Mutating a nanobody against a DUF2190 family protein

The target was a DUF2190 family protein from an Anaerolineae bacterium.

Target sequence: MSDLNITAASVVPADTSTTIARGTAGGSITAGQVVYADPADNYRIKPAQATDEDEANNVVGIALNGAYSGQPIAYATSGDVTFNSAFTAASLYVLSGENAGGIAPSADLDDSTNTWYGVVLGIATSATNLRLGITKSGAKNP

Starting nanobody, numbered sequentially: EVQLVESGGGVVQPGGSLRLSCVASRIIYGQLFMAWYRQTPGNQRDWLATIISDEIIAYADSVKGRFTVSRDNAKNTVYLQMNSLRPEDTALYYCRDLLYGYWGQGTLVTVSS

A model of the two together, with the target as the first chain:
């Protein structure tokens, strides 16, 4: 199991170039989780998991604060996001199929027993920073 | 799996330019997520550049301003434009698929008088 160990208190926009959107949480969220906007629930923001096609296709970004359902949530949509030291520089990261909101190394897509819908999140520019480049493939892992 | 074939290497004088190509046997998720590395004898492969979209690109400090990565998803091809080449750029150049980590066989670049 290769999901990154994210410390919510460490998660911040890396600089002023980070694009931040805001919404209403539709479930329990911690900072650093990958989130989607649920069209079936007034576009409320929820943790996304790669095993669900609708969640994967509606990923919008990385949560920047914790929230419970009904509370305000901010999330990064582009630019760089700073985390704890959880990344390998130069590596590609994807939405996890293991845990809702999880971030996984791209090699975890090579899972012969489980279906993941591919969502590329971005590249690590250092051990602490992810440069977002969210690509929603609409396709299952090979 | 993805098979990767690099080409475009050769012998060039200092200050010259080369354009390397990396052709992938197929494209996964409609996009190429690729990196370029190089290797000199007796050393580990050094990361040079990564591209995950036309706008999301990163370069190693040693090549910033001299090397440019680009891609053509319709041709399953990633390019490395290398300008202002120096003798220390002599190496075997590899592309790498970032999704699953496959490597090509490499293409040799020699920069010498």
């Amino acid at each position: 199991m290769s999901d990154l160990n994210i410390t919510a208190a460490s998660v911040v926009p890396a600089d002023t170039s980070t694009t931040i959107a805001r919404g209403t949480a539709g479930g329990s969220i911690t900072a650093g989780q990958v989130v989607y906007a649920d069209p079936a629930d007034n576009y409320r923001i929820k943790p996304a998991q790669a095993t669900d096609e609708d969640e994967a296709n509606n990923v919008v970004g990385i949560a920047l604060n914790g929230a419970y359902s009904g509370q305000p949530i901010a999330y990064a949509t582009s630019g760089d996001v700073t985390f704890n030291s959880a990344f390998t520089a130069a590596s590609l990261y994807v939405l996890s199929g293991e845990n809702a909101g999880g971030i996984a190394p791209s090699a975890d897509l090579d899972d012969s027993t489980n279906t993941w819908y591919g969502v590329v999140l971005g590249i690590a520019t250092s051990a602490t920073n992810l440069r977002l480049g969210i690509t929603k493939s609409g396709a299952k892992n090979p | 799996e993805v098979q990767l074939v690099e080409s475009g290497g050769g012998v060039v004088q200092p200050g010259g330019s080369l354009r390397l190509s990396c052709v992938a046997s197929r494209i996964i998720y409609g996009q190429l997520f690729m990196a370029w590395y190089r290797q000199t004898p007796g050393n580990q492969r050094d990361w040079l550049a990564t591209i995950i979209s036309d706008e999301i690109i990163a370069y190693a400090d040693s090549v910033k301003g001299r090397f440019t990565v680009s891609r053509d998803n319709a041709k399953n091809t990633v390019y490395l434009q290398m300008n202002s080449l120096r003798p220390e750029d002599t190496a075997l150049y590899y592309c790498r698929d970032l999704l699953y980590g496959y490597w090509g066989q490499g293409t040799l670049v020699t920069v010498s008088s």

All structures and binding outcomes here were computed, not measured.

The first candidate carried R26H and was predicted to bind about as well as the baseline, the starting design. Neither arginine nor histidine at this CDR1 position kept steady contact with the target, which probably explains the indifference. The mutation was not kept.

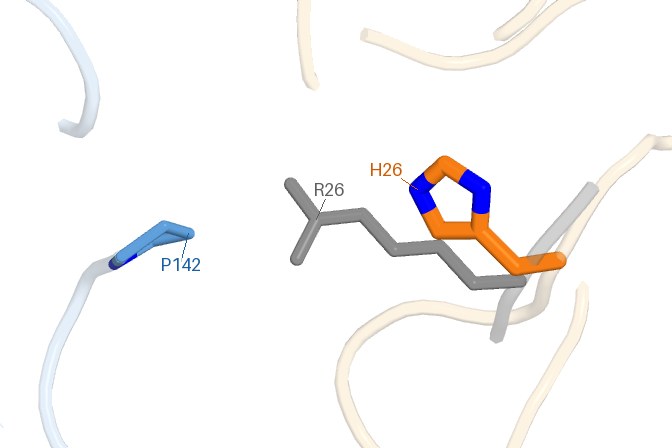
R26H is shown with target Pro142, the old side chain in gray, the new one in orange and the target in blue. In every panel, a dashed line is a polar contact in that particular model; a bond that most other predictions lack is treated as absent in the text.

With F33L/L98K/L99I/Y100K in place, predicted binding fell sharply. The binder's Phe33, Leu98 and Leu99 had all converged on target Leu92, and the candidate could not be placed reliably. Bringing charged lysines to this greasy patch may have been costly, but the four mutations could not be separated.

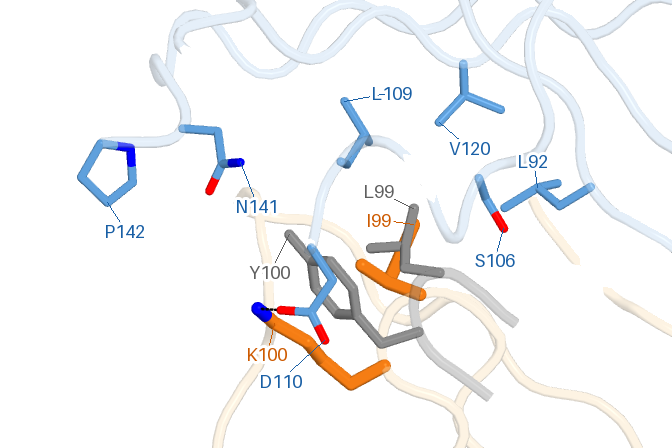
L99I and Y100K are shown with target Leu92, Leu109, Asp110 and Pro142.

The model suggested that I52M left affinity lower than before. In CDR2, Ile52 had rested against target Leu92, Gly122 and Ile123. Methionine kept these contacts and added Gly133, so the contacts alone did not explain the loss; its more flexible chain may have cost more to hold still.

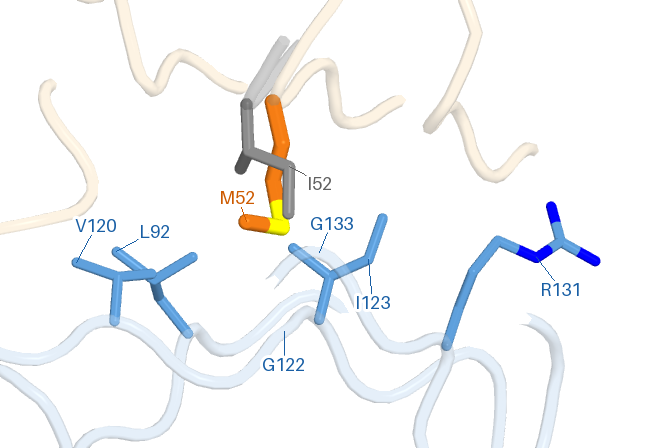
I52M is shown with target Leu92, Gly122, Ile123 and Gly133.

Carrying F33V/I52V/L98Y/L99F, the binder was expected to bind far less readily. All four original residues had touched target Leu92, and no dependable pose emerged afterward. Shrinking two while enlarging the others plausibly spoiled the fit, even though the surface stayed largely hydrophobic.

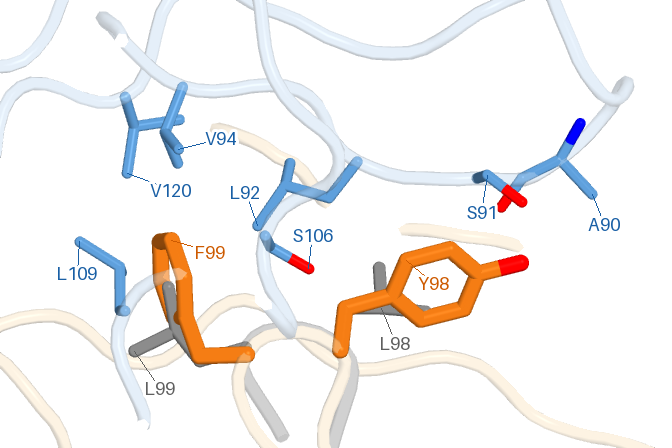
L99F and L98Y, laid onto the earlier design's pose, are shown with target Leu92 and Ser106.

The F33I candidate's computed affinity was lower than the baseline's. The ring of Phe33 in CDR1 had spanned target Leu92, Val120 and Thr135, whereas with isoleucine the pose became uncertain. A smaller, branched side chain probably covered this surface less well.

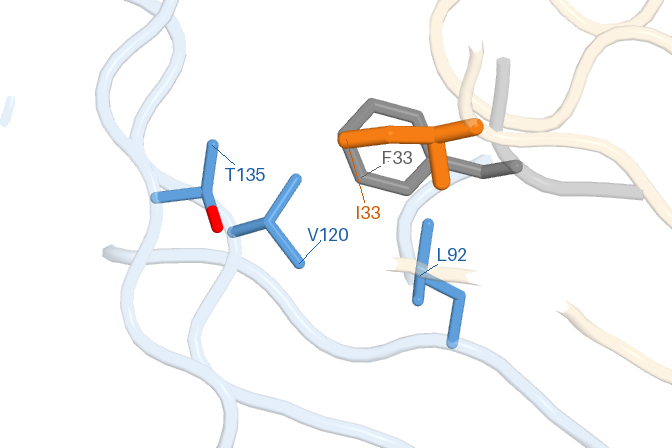
F33I is shown with target Leu92, Val120 and Thr135.

Set against the baseline, R26K/I28W/Y29L/I56T was predicted to bind about the same. In CDR1, Ile28 had only grazed the target, but Trp28 took over Tyr29's contacts with target Leu109, Gly118, Ser137 and Ala139, while Leu29 kept the latter two. The binder's Thr56 added a hydrogen bond to the backbone of target Leu132. Contacts lost by binder Phe33, Leu99 and Tyr100 may have offset these gains, and the baseline stayed.

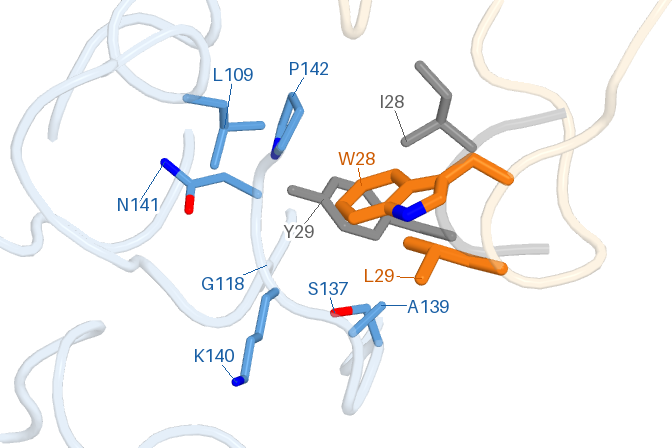
Y29L and I28W are shown with target Leu109, Gly118, Ser137 and Ala139.

With L99N in place, modelled binding dropped steeply. Leu99 in CDR3 had lain against target Leu92, its backbone hydrogen-bonding to target Ser106 and Ala107. Asparagine, similar in size but polar, left no trustworthy pose, which suggests that this spot needs a nonpolar side chain.

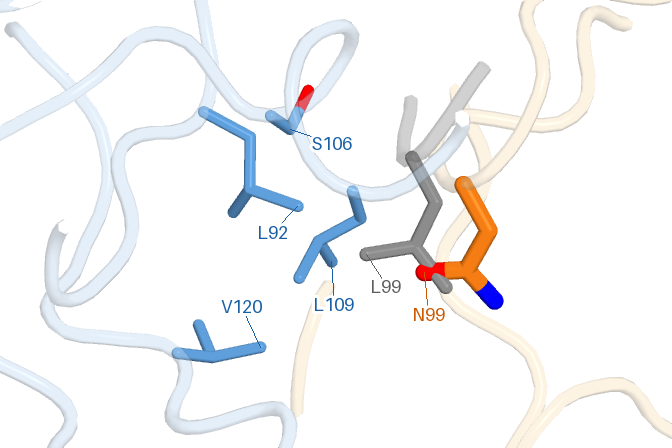
L99N is shown with target Leu92, Ser106, Leu109 and Val120.

According to the model, I52S/A58W/L98F/Y100L left affinity far lower. The binder's Ile52 and Leu98 had both met target Leu92, Ala58 had brushed target Ile123 and Arg131, and Tyr100 had reached target Leu109, Asp110 and Pro142. The new pose was unresolved; lost packing or crowding could have been responsible, but no single mutation could be blamed.

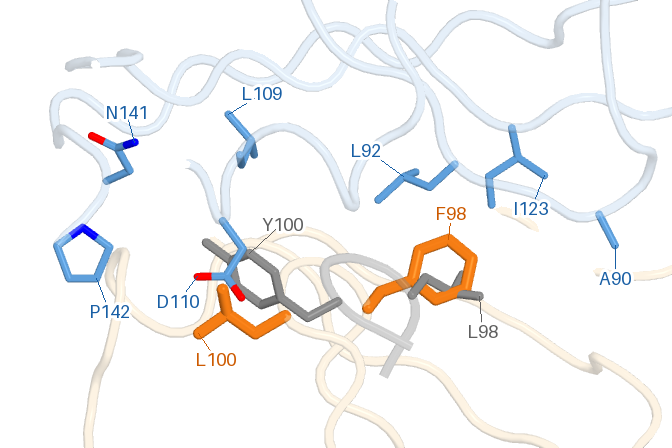
L98F and Y100L are shown with target Leu92, Leu109 and Pro142.

Given Y29W, the binder was predicted to bind more readily. Tryptophan retained tyrosine's contacts with target Leu109, Gly118 and Ser137, exchanged Ala139 for Val120, and hydrogen-bonded to the backbone of target Lys140. The larger ring and its NH donor apparently outweighed a lost hydrogen bond between binder Leu99 and target Ser106. This candidate replaced the starting design as the baseline.

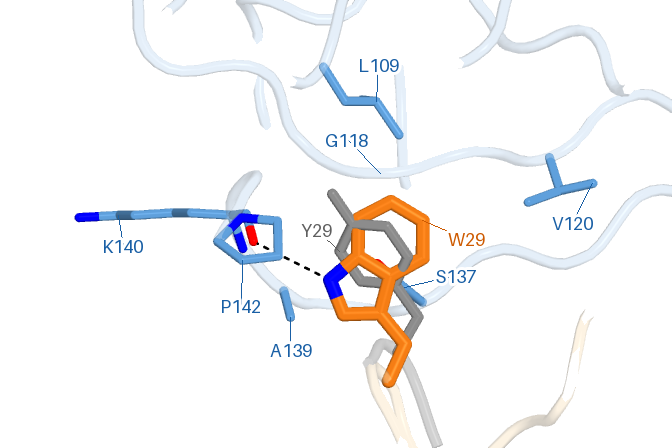
Y29W is shown with target Leu109, Val120, Ser137 and Lys140.

The I52Y candidate's computed affinity was far below the new baseline's. Tyrosine lost isoleucine's contact with target Gly122 but reached Val120 and formed hydrogen bonds to target Gly133 and Thr135. These contacts did not account for the drop, although accommodating a bulky, polar-tipped ring may have cost more than the bonds returned.

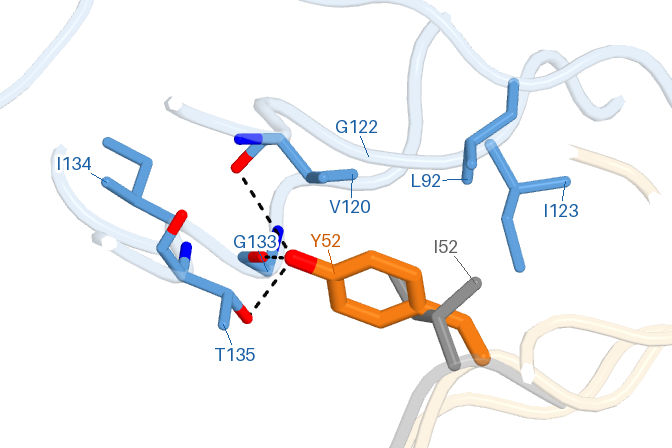
I52Y is shown with target Val120, Gly122, Gly133 and Thr135.

Compared with the baseline, Q31R/F33I/I56T was predicted to bind tighter. In CDR1, Gln31 had no lasting contact in that baseline, whereas the longer Arg31 lay on target Thr135 and hydrogen-bonded to the backbone of Lys136. Binder position 33 lost target Val120, and position 56 lost target Leu132. Since F33I alone had hurt earlier, arginine's reach was a plausible but unproven source of the gain. All three mutations were carried forward.

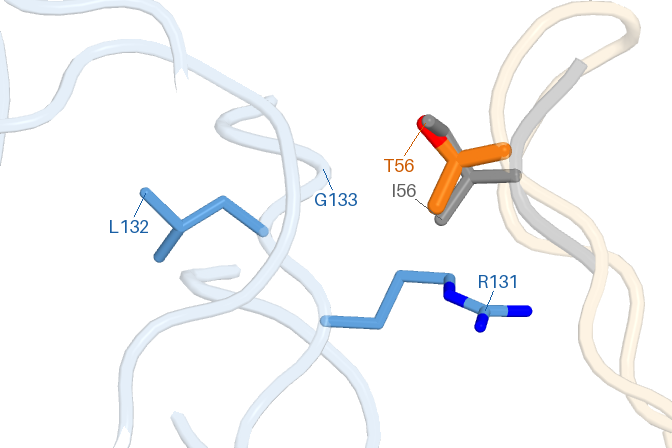
I56T is shown with target Arg131, Leu132 and Gly133.

With I57T added, predicted binding stayed about level. Both residues at this CDR2 position hydrogen-bonded to target Arg131 through their backbone, so the side chain probably mattered little. The baseline was unchanged.

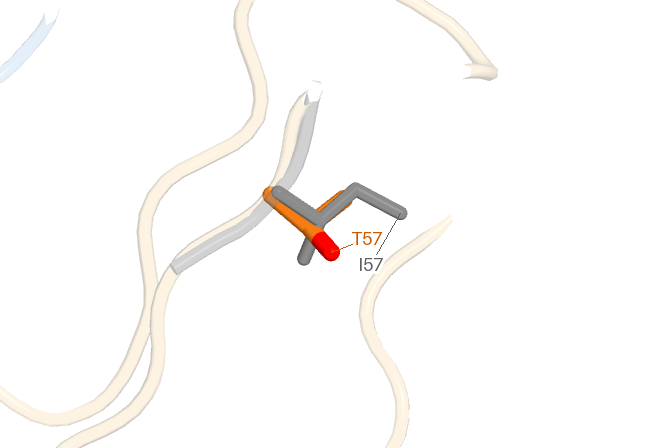
I57T is shown with no target residue near enough to draw.

The model indicated that W29F/I52M/E55G/I57T left affinity much lower. The binder's Phe29 held none of tryptophan's contacts with target Leu109, Gly118 and Ser137, and its Arg31 lost hold of target Thr135 and Lys136. Binder position 55 still lacked steady contact, and position 57 kept its backbone bond. The smaller ring and the previously unfavorable Met52 were the likeliest causes, though neither was isolated here.

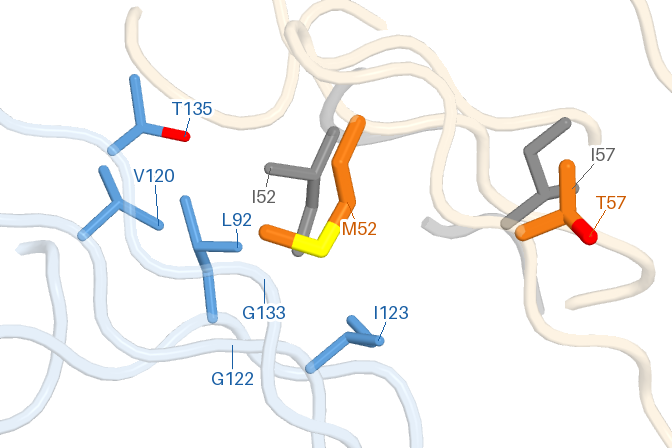
I52M and I57T are shown with target Leu92, Gly122, Ile123 and Gly133.

Bearing S53P, the binder was expected to bind much less readily. Serine at this CDR2 position had made no stable contact, while proline met target Thr135. However, binder Arg31 lost Thr135, and binder Ile52 lost target Leu92 and Val120. Proline restricts the backbone and may have shifted the loop unfavorably among these particular neighbors.

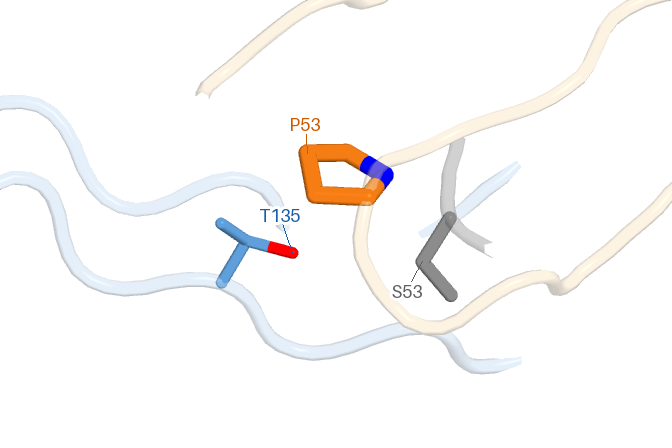
S53P is shown with target Thr135.

The I33F/S53P/D54T/I57T candidate's modelled affinity was higher than the baseline's. The binder's restored Phe33 covered target Leu92, Val120 and Thr135, where isoleucine had reached only Leu92. At two previously unengaged binder positions, Pro53 met target Thr135 and Thr54 met target Gly133, while Thr57 kept the backbone bond. Binder Leu99 regained target Leu92, although Ile52 lost it along with Val120 and Gly122. Perhaps the ring filled space that Ile52 vacated, making proline tolerable. All four mutations entered the baseline, with the credit undivided.

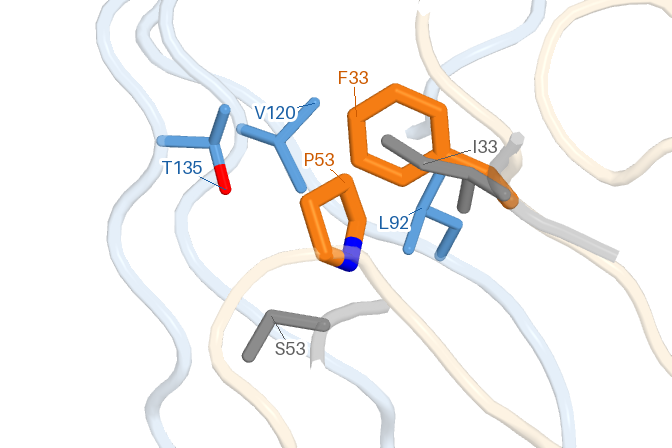
I33F and S53P are shown with target Leu92, Val120 and Thr135.

Against that baseline, R31L/A58T/L98W was predicted to bind far more weakly, and its pose was unreliable. Leucine could not replace the side-chain hydrogen bond from binder Arg31 to target Lys136, and tryptophan may have been too large where binder Leu98 had met target Leu92. The binder's Ala58 had only skimmed the surface, but its mutation could not be cleared of blame.

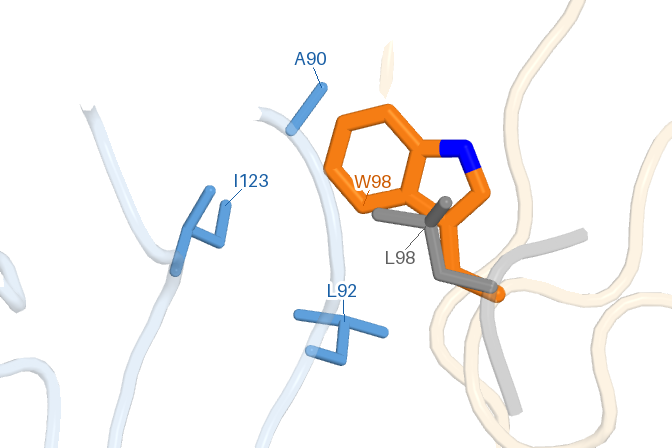
L98W is shown with target Ala90, Leu92 and Ile123.

With Y100L in place, predicted binding rose. Tyr100 in CDR3 had touched target Leu109, Asp110 and Pro142, while leucine touched only Pro142. Fewer contacts did not explain the gain, though a compact nonpolar group may have suited the proline ring. The mutation was kept, a reminder that one member of a losing combination can help in another setting.

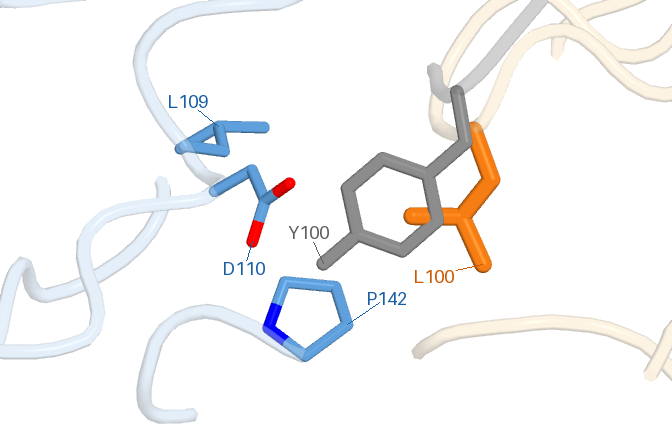
Y100L is shown with target Leu109, Asp110 and Pro142.

The best design carried Y29W/Q31R/S53P/D54T/I56T/I57T/Y100L and was predicted to bind far better than the start, with a confidently modelled interface.

Final sequence: EVQLVESGGGVVQPGGSLRLSCVASRIIWGRLFMAWYRQTPGNQRDWLATIIPTETTAYADSVKGRFTVSRDNAKNTVYLQMNSLRPEDTALYYCRDLLLGYWGQGTLVTVSS

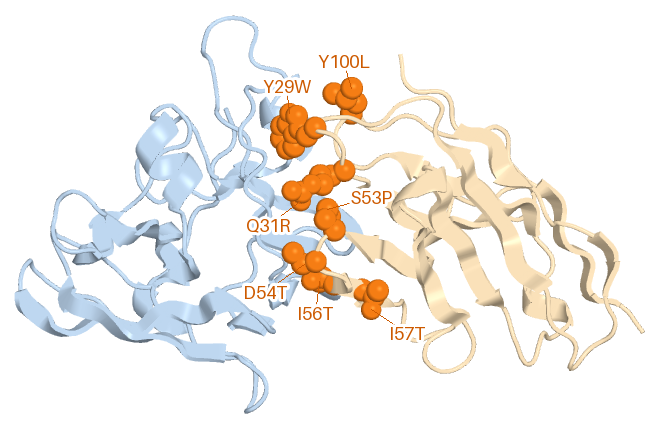
The final complex is shown with the target in pale blue, the binder in pale orange and the side chains that differ from the start as orange spheres.

The predictions favor a binder that covers target Leu92 with closely fitted hydrophobic side chains: phenylalanine at 33 and leucines at 98 and 99. They favor tryptophan at 29, lying against target Leu109 and Ser137 and bonding to the Lys140 backbone, along with leucine at 100 against target Pro142 and isoleucine at 52. Binder position 57 holds target Arg131 through its backbone and accepts isoleucine or threonine. The binder's Arg31, Pro53, Thr54 and Thr56 were favored only within combinations, and Arg31 was not among the final model's main contacts. The predictions argue against asparagine at 99, methionine or tyrosine at 52, and proline at 53 without its accompanying mutations. Less certainly, since these were never tried alone, they also disfavor charged or aromatic residues at 98.